# A nanobody against ATP synthase subunit delta

An arginine stands out on a largely helical face of ATP synthase subunit delta from Myxococcota. Set among aliphatic side chains, it offers a binder a positive charge, hydrogen-bond donors and a long stem to lie against. Every structure and binding outcome described here is computed, and none has been measured.

Target sequence: MPAGSIARRYARALMSIGVEDGTYEALGRQVGVLAGAMKTSDELTQTLSNPAFPRADRRRILSALLERIGASKTVENFVLLLLDRERMGVLPDIARELDRMIDERTGRISAEVVSAQPLNEAQTARIKETLEKISGKQVQLSKREDPELLGGVVAKLGDVVYDGSLRTQLNQMRESLVG

Starting nanobody: QVQLVESGGGLVQPGGSLRLSCVASGFTSLSFLLSEFGWFRQAPGKEREGLSRILIFSDDYTSYSDSVKGRFTISRDNAKNTVYLQMNSLKPEDTAVYYCARRDILSPPTAEYDYWGQGTQVTVSS

Folding the sequences together gives this model.
């Protein structure tokens, strides 16, 4: 069974707590910060996930990170439980599933736009508006630059990728995104 | 040897911009990641003033003093072990020596910064 099944169970448990006390968006943000740091640093991931490192050291590092982000007691208990169960490697998947559950509850959808050059405010607003029309939801847009990108712009909306490789789709997207 | 080196200072007219860099050498990737960096300044005859702070492991955790909020932006490039301070809308009262400083996040949040750069002069004058 894919790791998504295990991650989904953890995410559902955390979401349930957050729905009951109204904190689920904050829980998602805090888990997301730690998961994001792990995704961008192989060294941090290895340090937290590899049982060859002493558990006390891993716990100290993790506790310091949680303290500096002002994590709630709920997030702290949850993440430290993952560490104790040797499940830190699943945290990025848990964060993704939790974000999906939050988005479904709030009528939002996440999007990432990768561009060869920086996008200005007008271009960014136009891309967001186009993606909101496509999805029917409020779009939470993030941006990244990749100078090696062919075609100029790639957008990911939820699980769907619009890479601009198809001529018709690319032309329609470019007309909507260029100011 | 751990060393912080600031650069990017200089003479600029009021309303101008400068970008300061703080290159951290002697840090492993993990020790840099587990750091908090700050920018400080000191004008002659005045106490050193904290301007901005950043947690390296996440670019969402920055703070600014009221004197620079909205004009200065702290950022980092983890691949280069570098922290930046973008300074816009500069005023004569921004004239000072600017320092970067670092502490690890494993120390208490109130711990003193353990490494300091030598500073870079910023002069805002017509």
């Amino acid at each position: 069974m894919p790791a998504g099944s295990i991650a989904r169970r953890y995410a559902r448990a955390l979401m349930s707590i957050g729905v009951e006390d109204g904190t689920y968006e904050a829980l998602g943000r805090q888990v997301g910060v730690l998961a994001g740091a792990m995704k961008t640093s192989d060294e941090l991931t290895q340090t937290l996930s590899n049982p060859a490192f002493p558990r006390a050291d891993r716990r100290r590092i993790l506790s310091a990170l949680l303290e500096r982000i002002g994590a709630s007691k709920t997030v702290e208990n949850f993440v430290l439980l993952l560490l104790d169960r040797e499940r830190m490697g699943v945290l990025p998947d848990i964060a993704r599933e939790l974000d999906r559950m939050i988005d479904e509850r709030t009528g939002r959808i996440s999007a990432e736009v990768v561009s060869a050059q920086p996008l200005n405010e007008a271009q960014t607003a136009r891309i967001k508006e186009t993606l909101e029309k496509i999805s029917g939801k409020q779009v939470q847009l993030s941006k990244r630059e990749d100078p090696e990108l062919l075609g100029g712009v790639v957008a990911k909306l939820g699980d769907v990728v619009y890479d601009g490789s198809l001529r018709t789709q690319l032309n329609q997207m470019r007309e909507s995104l260029v100011g | 040897q751990v060393q912080l080196v600031e650069s990017g200072g200089g003479l600029v007219q009021p309303g101008g911009s400068l970008r300061l860099s703080c290159v951290a050498s002697g840090f492993t990737s993990l020790s840099f990641l587990l750091s908090e960096f700050g920018w400080f300044r000191q004008a002659p005859g005045k106490e050193r003033e904290g301007l901005s702070r950043i947690l390296i492991f996440s670019d969402d955790y920055t703070s600014y003093s009221d004197s620079v909020k909205g004009r200065f932006t702290i950022s980092r490039d983890n691949a280069k072990n570098t922290v930046y301070l973008q300074m816009n809308s500069l005023k004569p009262e921004d004239t000072a020596v600017y320092y970067c400083a670092r502490r690890d996040i494993l120390s208490p949040p109130t711990a003193e910064y353990d490494y300091w750069g030598q500073g870079t002069q910023v002069t805002v004058s017509s």

Numbering runs sequentially along each chain and follows no antibody scheme. The arginine is target Arg68, which at the outset forms a salt bridge with binder Glu36 and lies near the like charge of binder Arg103. The nanobody's CDR1 loop rests on target Glu43, Leu44 and Ile61, CDR2 covers Val33, Leu65 and Ile69, and CDR3 follows the target from Arg60 to Arg68. Each step modifies the current lead, the best design so far, and is compared with it.

1. Y61E with P108N is predicted to diminish binding sharply. In CDR2, Tyr61 lies against target Val33 and Ile69 and hydrogen-bonds to the Ile69 backbone, while Pro108 in CDR3 only grazes Arg68. The variant cannot be placed reliably. A carboxylate probably suits that hydrophobic patch poorly, though either substitution could be responsible.

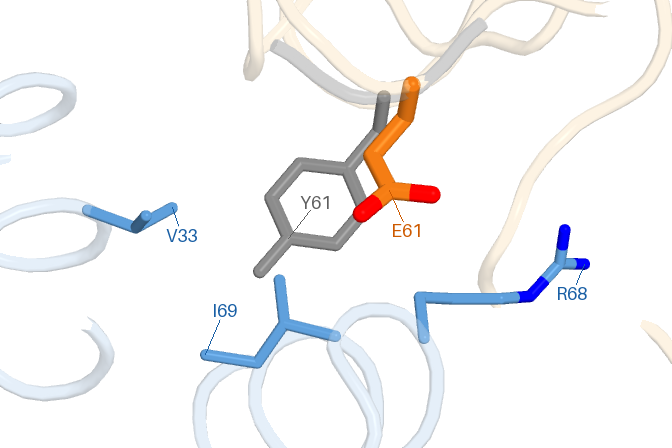
Y61E near target Val33, Arg68 and Ile69, with the old side chain gray, the new one orange and target residues blue. Here and below, any dashes link polar atoms that lie close in one sampled model; some don't hold up in repeat predictions, and the text doesn't count them.

2. F57M and P108R come out far behind in the prediction. Phe57 of CDR2 sits on target Leu65 and Ile69, and the variant has no trustworthy binding mode. Flexible methionine may be a poor replacement for the ring, and the added arginine may repel target Arg68.

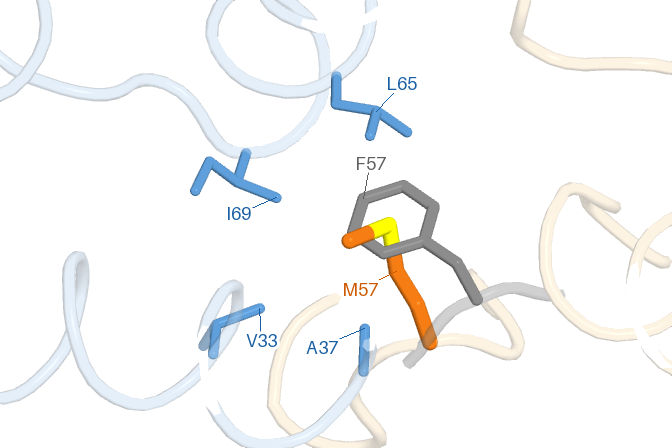
F57M with target Val33, Ala37, Leu65 and Ile69.

3. With Y61W alone, predicted affinity decreases. The model no longer settles on a clear arrangement, so the new contacts are unknown. Aromatic character is apparently not enough beside target Val33 and Ile69, where the indole may be too bulky.

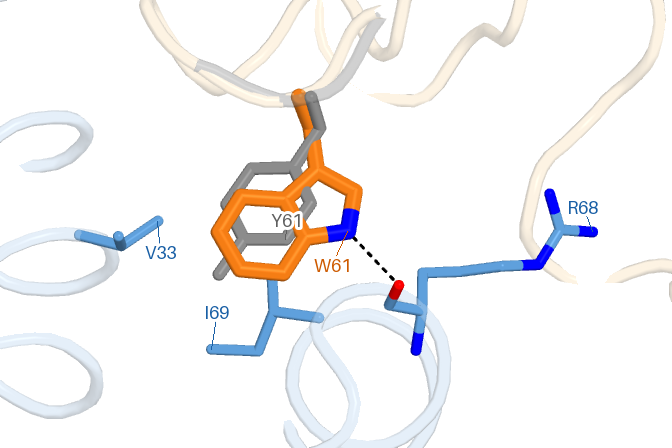
Y61W with target Val33, Arg68 and Ile69.

4. L30M leaves predicted binding about the same. At this CDR1 position, methionine keeps leucine's contacts with target Glu43 and Leu44, including a backbone hydrogen bond to Glu43. Binder Ser29 gains a hydrogen bond to Glu43 without evident benefit, and the starting design remains the current lead.

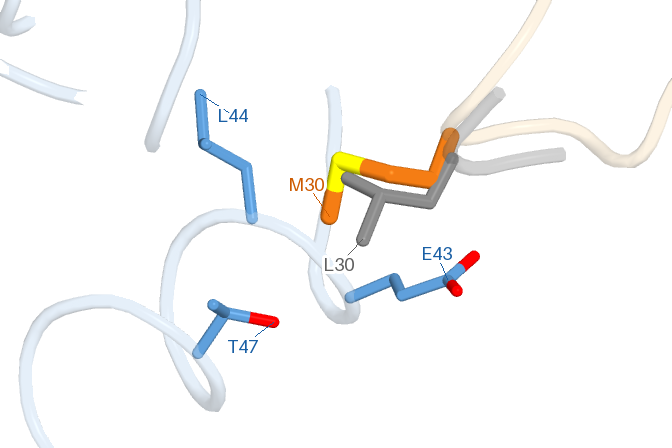
L30M with target Glu43, Leu44 and Thr47.

5. S58A is predicted to boost binding and is carried forward. The CDR2 serine brushes target Val33, and alanine brushes Ile69 as well. Nearby, binder Phe57 gains contact with Arg68, while Tyr61 loses its hydrogen bond to the Ile69 backbone. Removing a hydroxyl plausibly suits this nonpolar edge, and the lost bond appears dispensable.

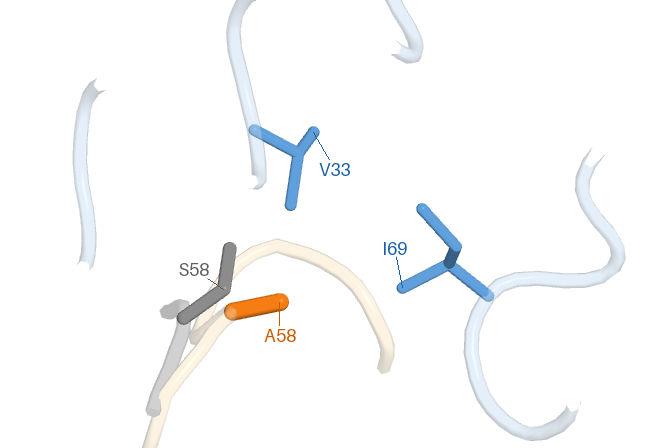
S58A with target Val33 and Ile69.

6. For F57V with P109R, the predicted effect is strongly negative. Binder Phe57 spans target Ala37, Leu65, Arg68 and Ile69, whereas valine reaches only Leu65. In CDR3, Arg109 replaces proline's light touch with a salt bridge to target Glu67 and hydrogen bonds to the Glu67 and Arg68 backbones, but brings its charge close to Arg68. Lost packing, repulsion or both seem to outweigh the new bonds.

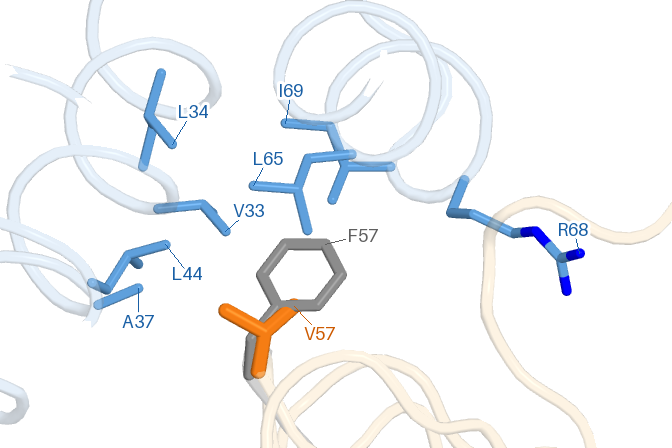
F57V amid target residues including Ala37, Leu65, Arg68 and Ile69.

7. D60E comes out ahead in the prediction and joins the current lead. Asp60 in CDR2 has no persistent target contact, and the longer glutamate only just reaches target Val33. So faint a contact does not explain the gain.

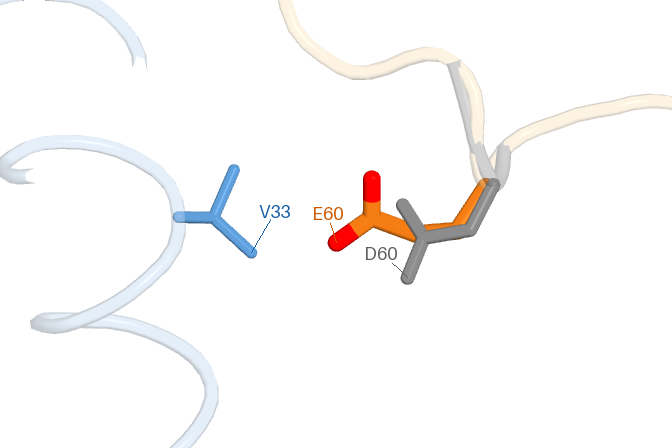
D60E with target Val33.

8. With D104S and S107G, predicted affinity increases, and both are kept. These CDR3 positions each begin with a backbone hydrogen bond to target Arg68. Gly107 retains its bond, while Ser104 merely skims the arginine. The contacts show no obvious gain; perhaps the smaller residues let the loop settle more easily.

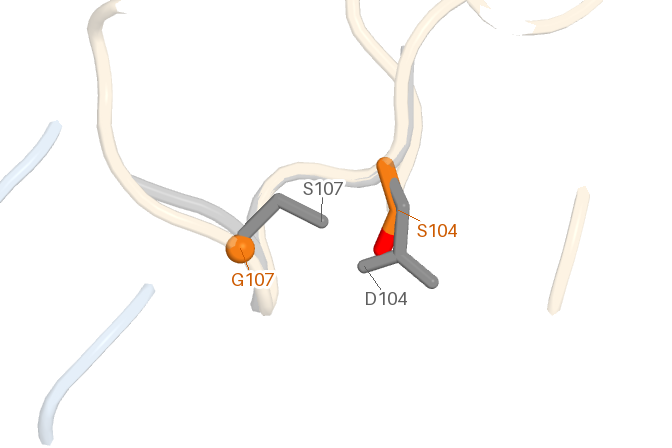
S107G and D104S, with no target residue near enough to be drawn.

9. Y61V has a negative predicted effect. Valine gives up the tyrosine's packing against target Val33 and Ile69 and makes only glancing contact with Arg68. Taken with the tryptophan result, this suggests that the position depends on tyrosine's particular reach and shape.

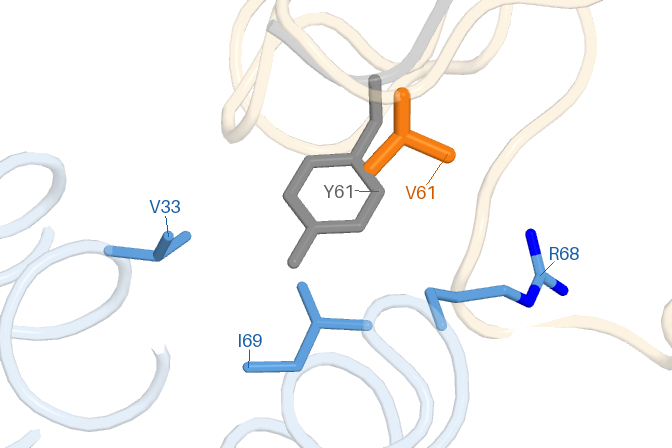
Y61V with target Val33, Arg68 and Ile69.

10. I105V with T110G comes out level in the prediction, and the pair is not retained. In CDR3, Ile105 lies across target Ala64, Leu65 and Arg68, while valine keeps only the packing and backbone hydrogen bond with Arg68. Binder position 110 has no lasting contact either way. Binder Ser104 gains a backbone hydrogen bond to Arg68 and binder Leu34 leaves target Ile61, so gains and losses may cancel.

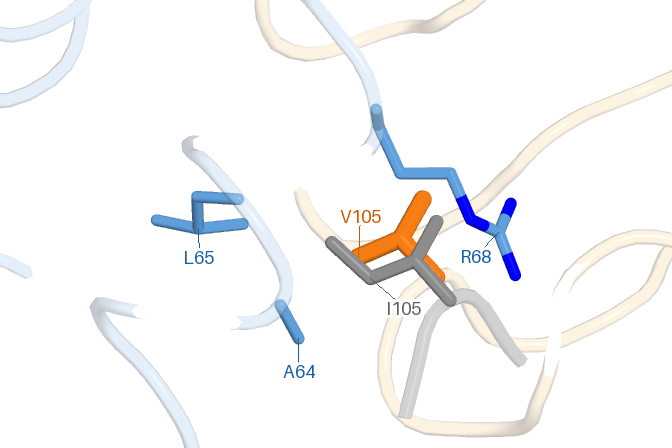
I105V with target Ala64, Leu65 and Arg68.

11. L33V, D59P and I105V together are predicted to boost binding, and all enter the current lead. Binder residue 33 in CDR1 shifts from target Leu44 to Ser41. Val105 packs only against Arg68 and loses its backbone hydrogen bond there, while binder Ser104 gains one and binder Leu34 again leaves Ile61. Position 59 has no steady contact before or after, although proline could stiffen CDR2. Step 10 hints that I105V is not the main cause, but no substitution is isolated.

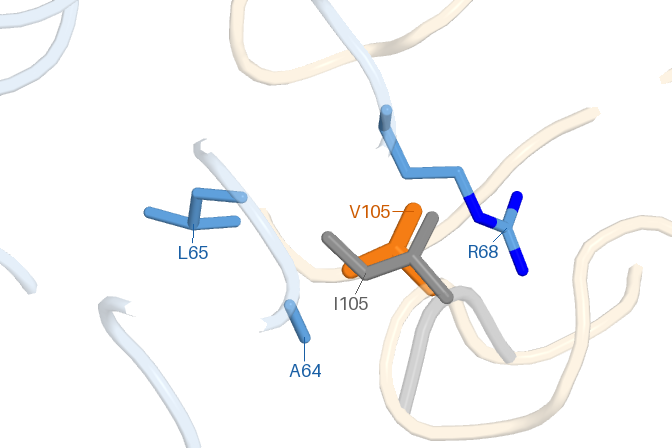
I105V beside target Ala64, Leu65 and Arg68.

12. F37M makes no appreciable difference to predicted affinity and is left out. Neither side chain at this position, at the end of CDR1, engages the target consistently, which fits the neutral result.

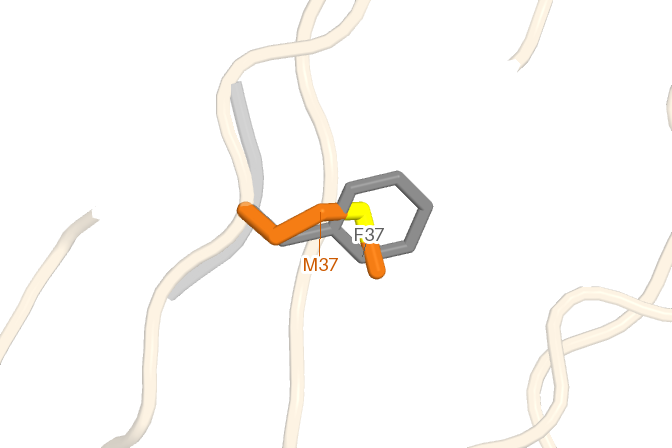
F37M, with no target residue close enough to show.

13. With V105R and G107E, predicted affinity decreases steeply. Binder Arg105 still lies against target Arg68, but now sets a positive charge beside it. Glu107 only grazes target Arg60, and the backbone hydrogen bonds from binder positions 104 and 107 to Arg68 disappear. Repulsion and a disturbed loop are plausible causes, and a new contact between binder Leu34 and target Leu65 does not compensate.

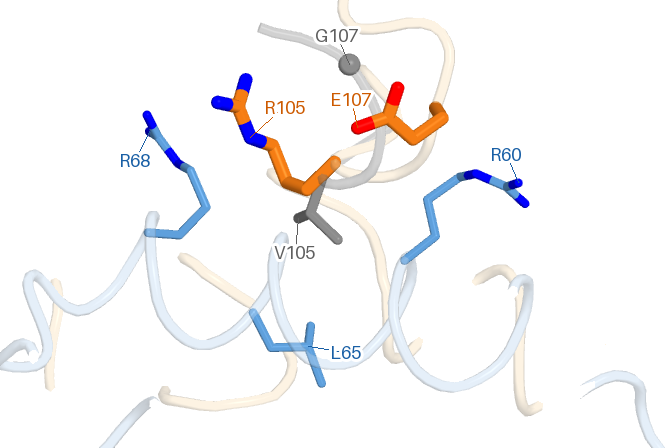
V105R and G107E with target Arg60, Leu65 and Arg68.

14. L30Y, L55W and F57E fall far behind in the prediction. In the current lead, Leu30 rests on target Glu43 and Leu44, Leu55 of CDR2 on Arg68, and Phe57 on the adjoining hydrophobic patch. The variant yields no dependable complex. A charge in place of Phe57 is a likely culprit, but the larger aromatics could also crowd the interface.

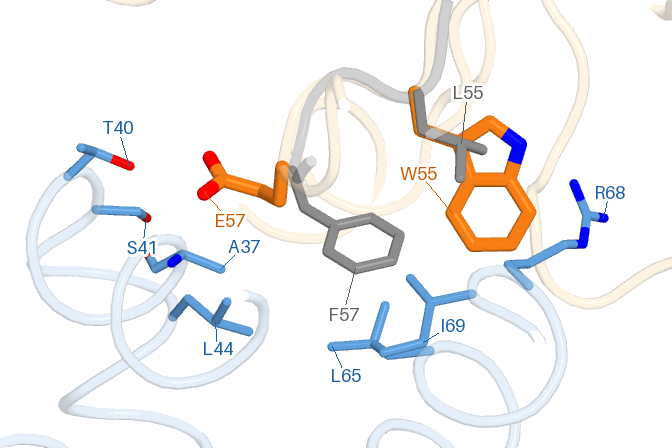
F57E and L55W laid onto the earlier design's pose, with target residues including Ala37, Leu65, Arg68 and Ile69.

15. F57V by itself is predicted to diminish binding greatly. Valine holds on to target Ala37 but loses Leu65, Arg68 and Ile69, and new contacts from binder Leu34 to target Ile61 and Leu65 do not make up for it. Here the loss belongs to position 57 alone, most likely because valine cannot span the patch as the ring does.

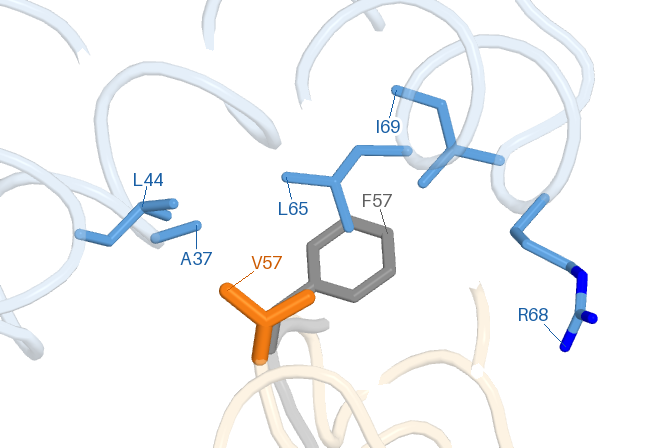
F57V with target Ala37, Leu44, Leu65, Arg68 and Ile69.

The best design overall comes from step 11 and carries L33V, S58A, D59P, D60E, D104S, I105V and S107G. It comes out far ahead of the start in the prediction, with a confidently modelled interface.

Final nanobody: QVQLVESGGGLVQPGGSLRLSCVASGFTSLSFVLSEFGWFRQAPGKEREGLSRILIFAPEYTSYSDSVKGRFTISRDNAKNTVYLQMNSLKPEDTAVYYCARRSVLGPPTAEYDYWGQGTQVTVSS

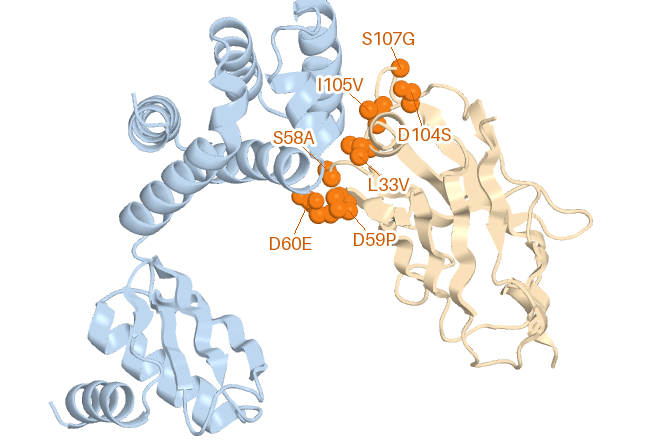
The whole final complex, with the target pale blue, the binder pale orange and side chains that differ from the start as orange spheres.

The predictions favor a binder that surrounds target Arg68 and covers the hydrophobic surface beside it. Around the arginine, binder Glu36 supplies the countercharge, Leu55, Val105 and Pro109 provide nonpolar packing, and the backbones of Ser104, Gly107 and Pro108 make hydrogen bonds. On the hydrophobic surface, they prefer phenylalanine at binder position 57, over target Ala37, Leu65 and Ile69, and tyrosine at 61, over target Val33 and Ile69, with a small nonpolar alanine at 58. At the margins, leucine or methionine serves at binder position 30 against target Glu43 and Leu44, and binder Leu106 covers target Ile61. The predictions argue against shrinking Phe57 or making Tyr61 larger or smaller. They also disfavor designs that put acids on the hydrophobic patch or add charged side chains to CDR3 near Arg68, though that evidence comes only from combined substitutions.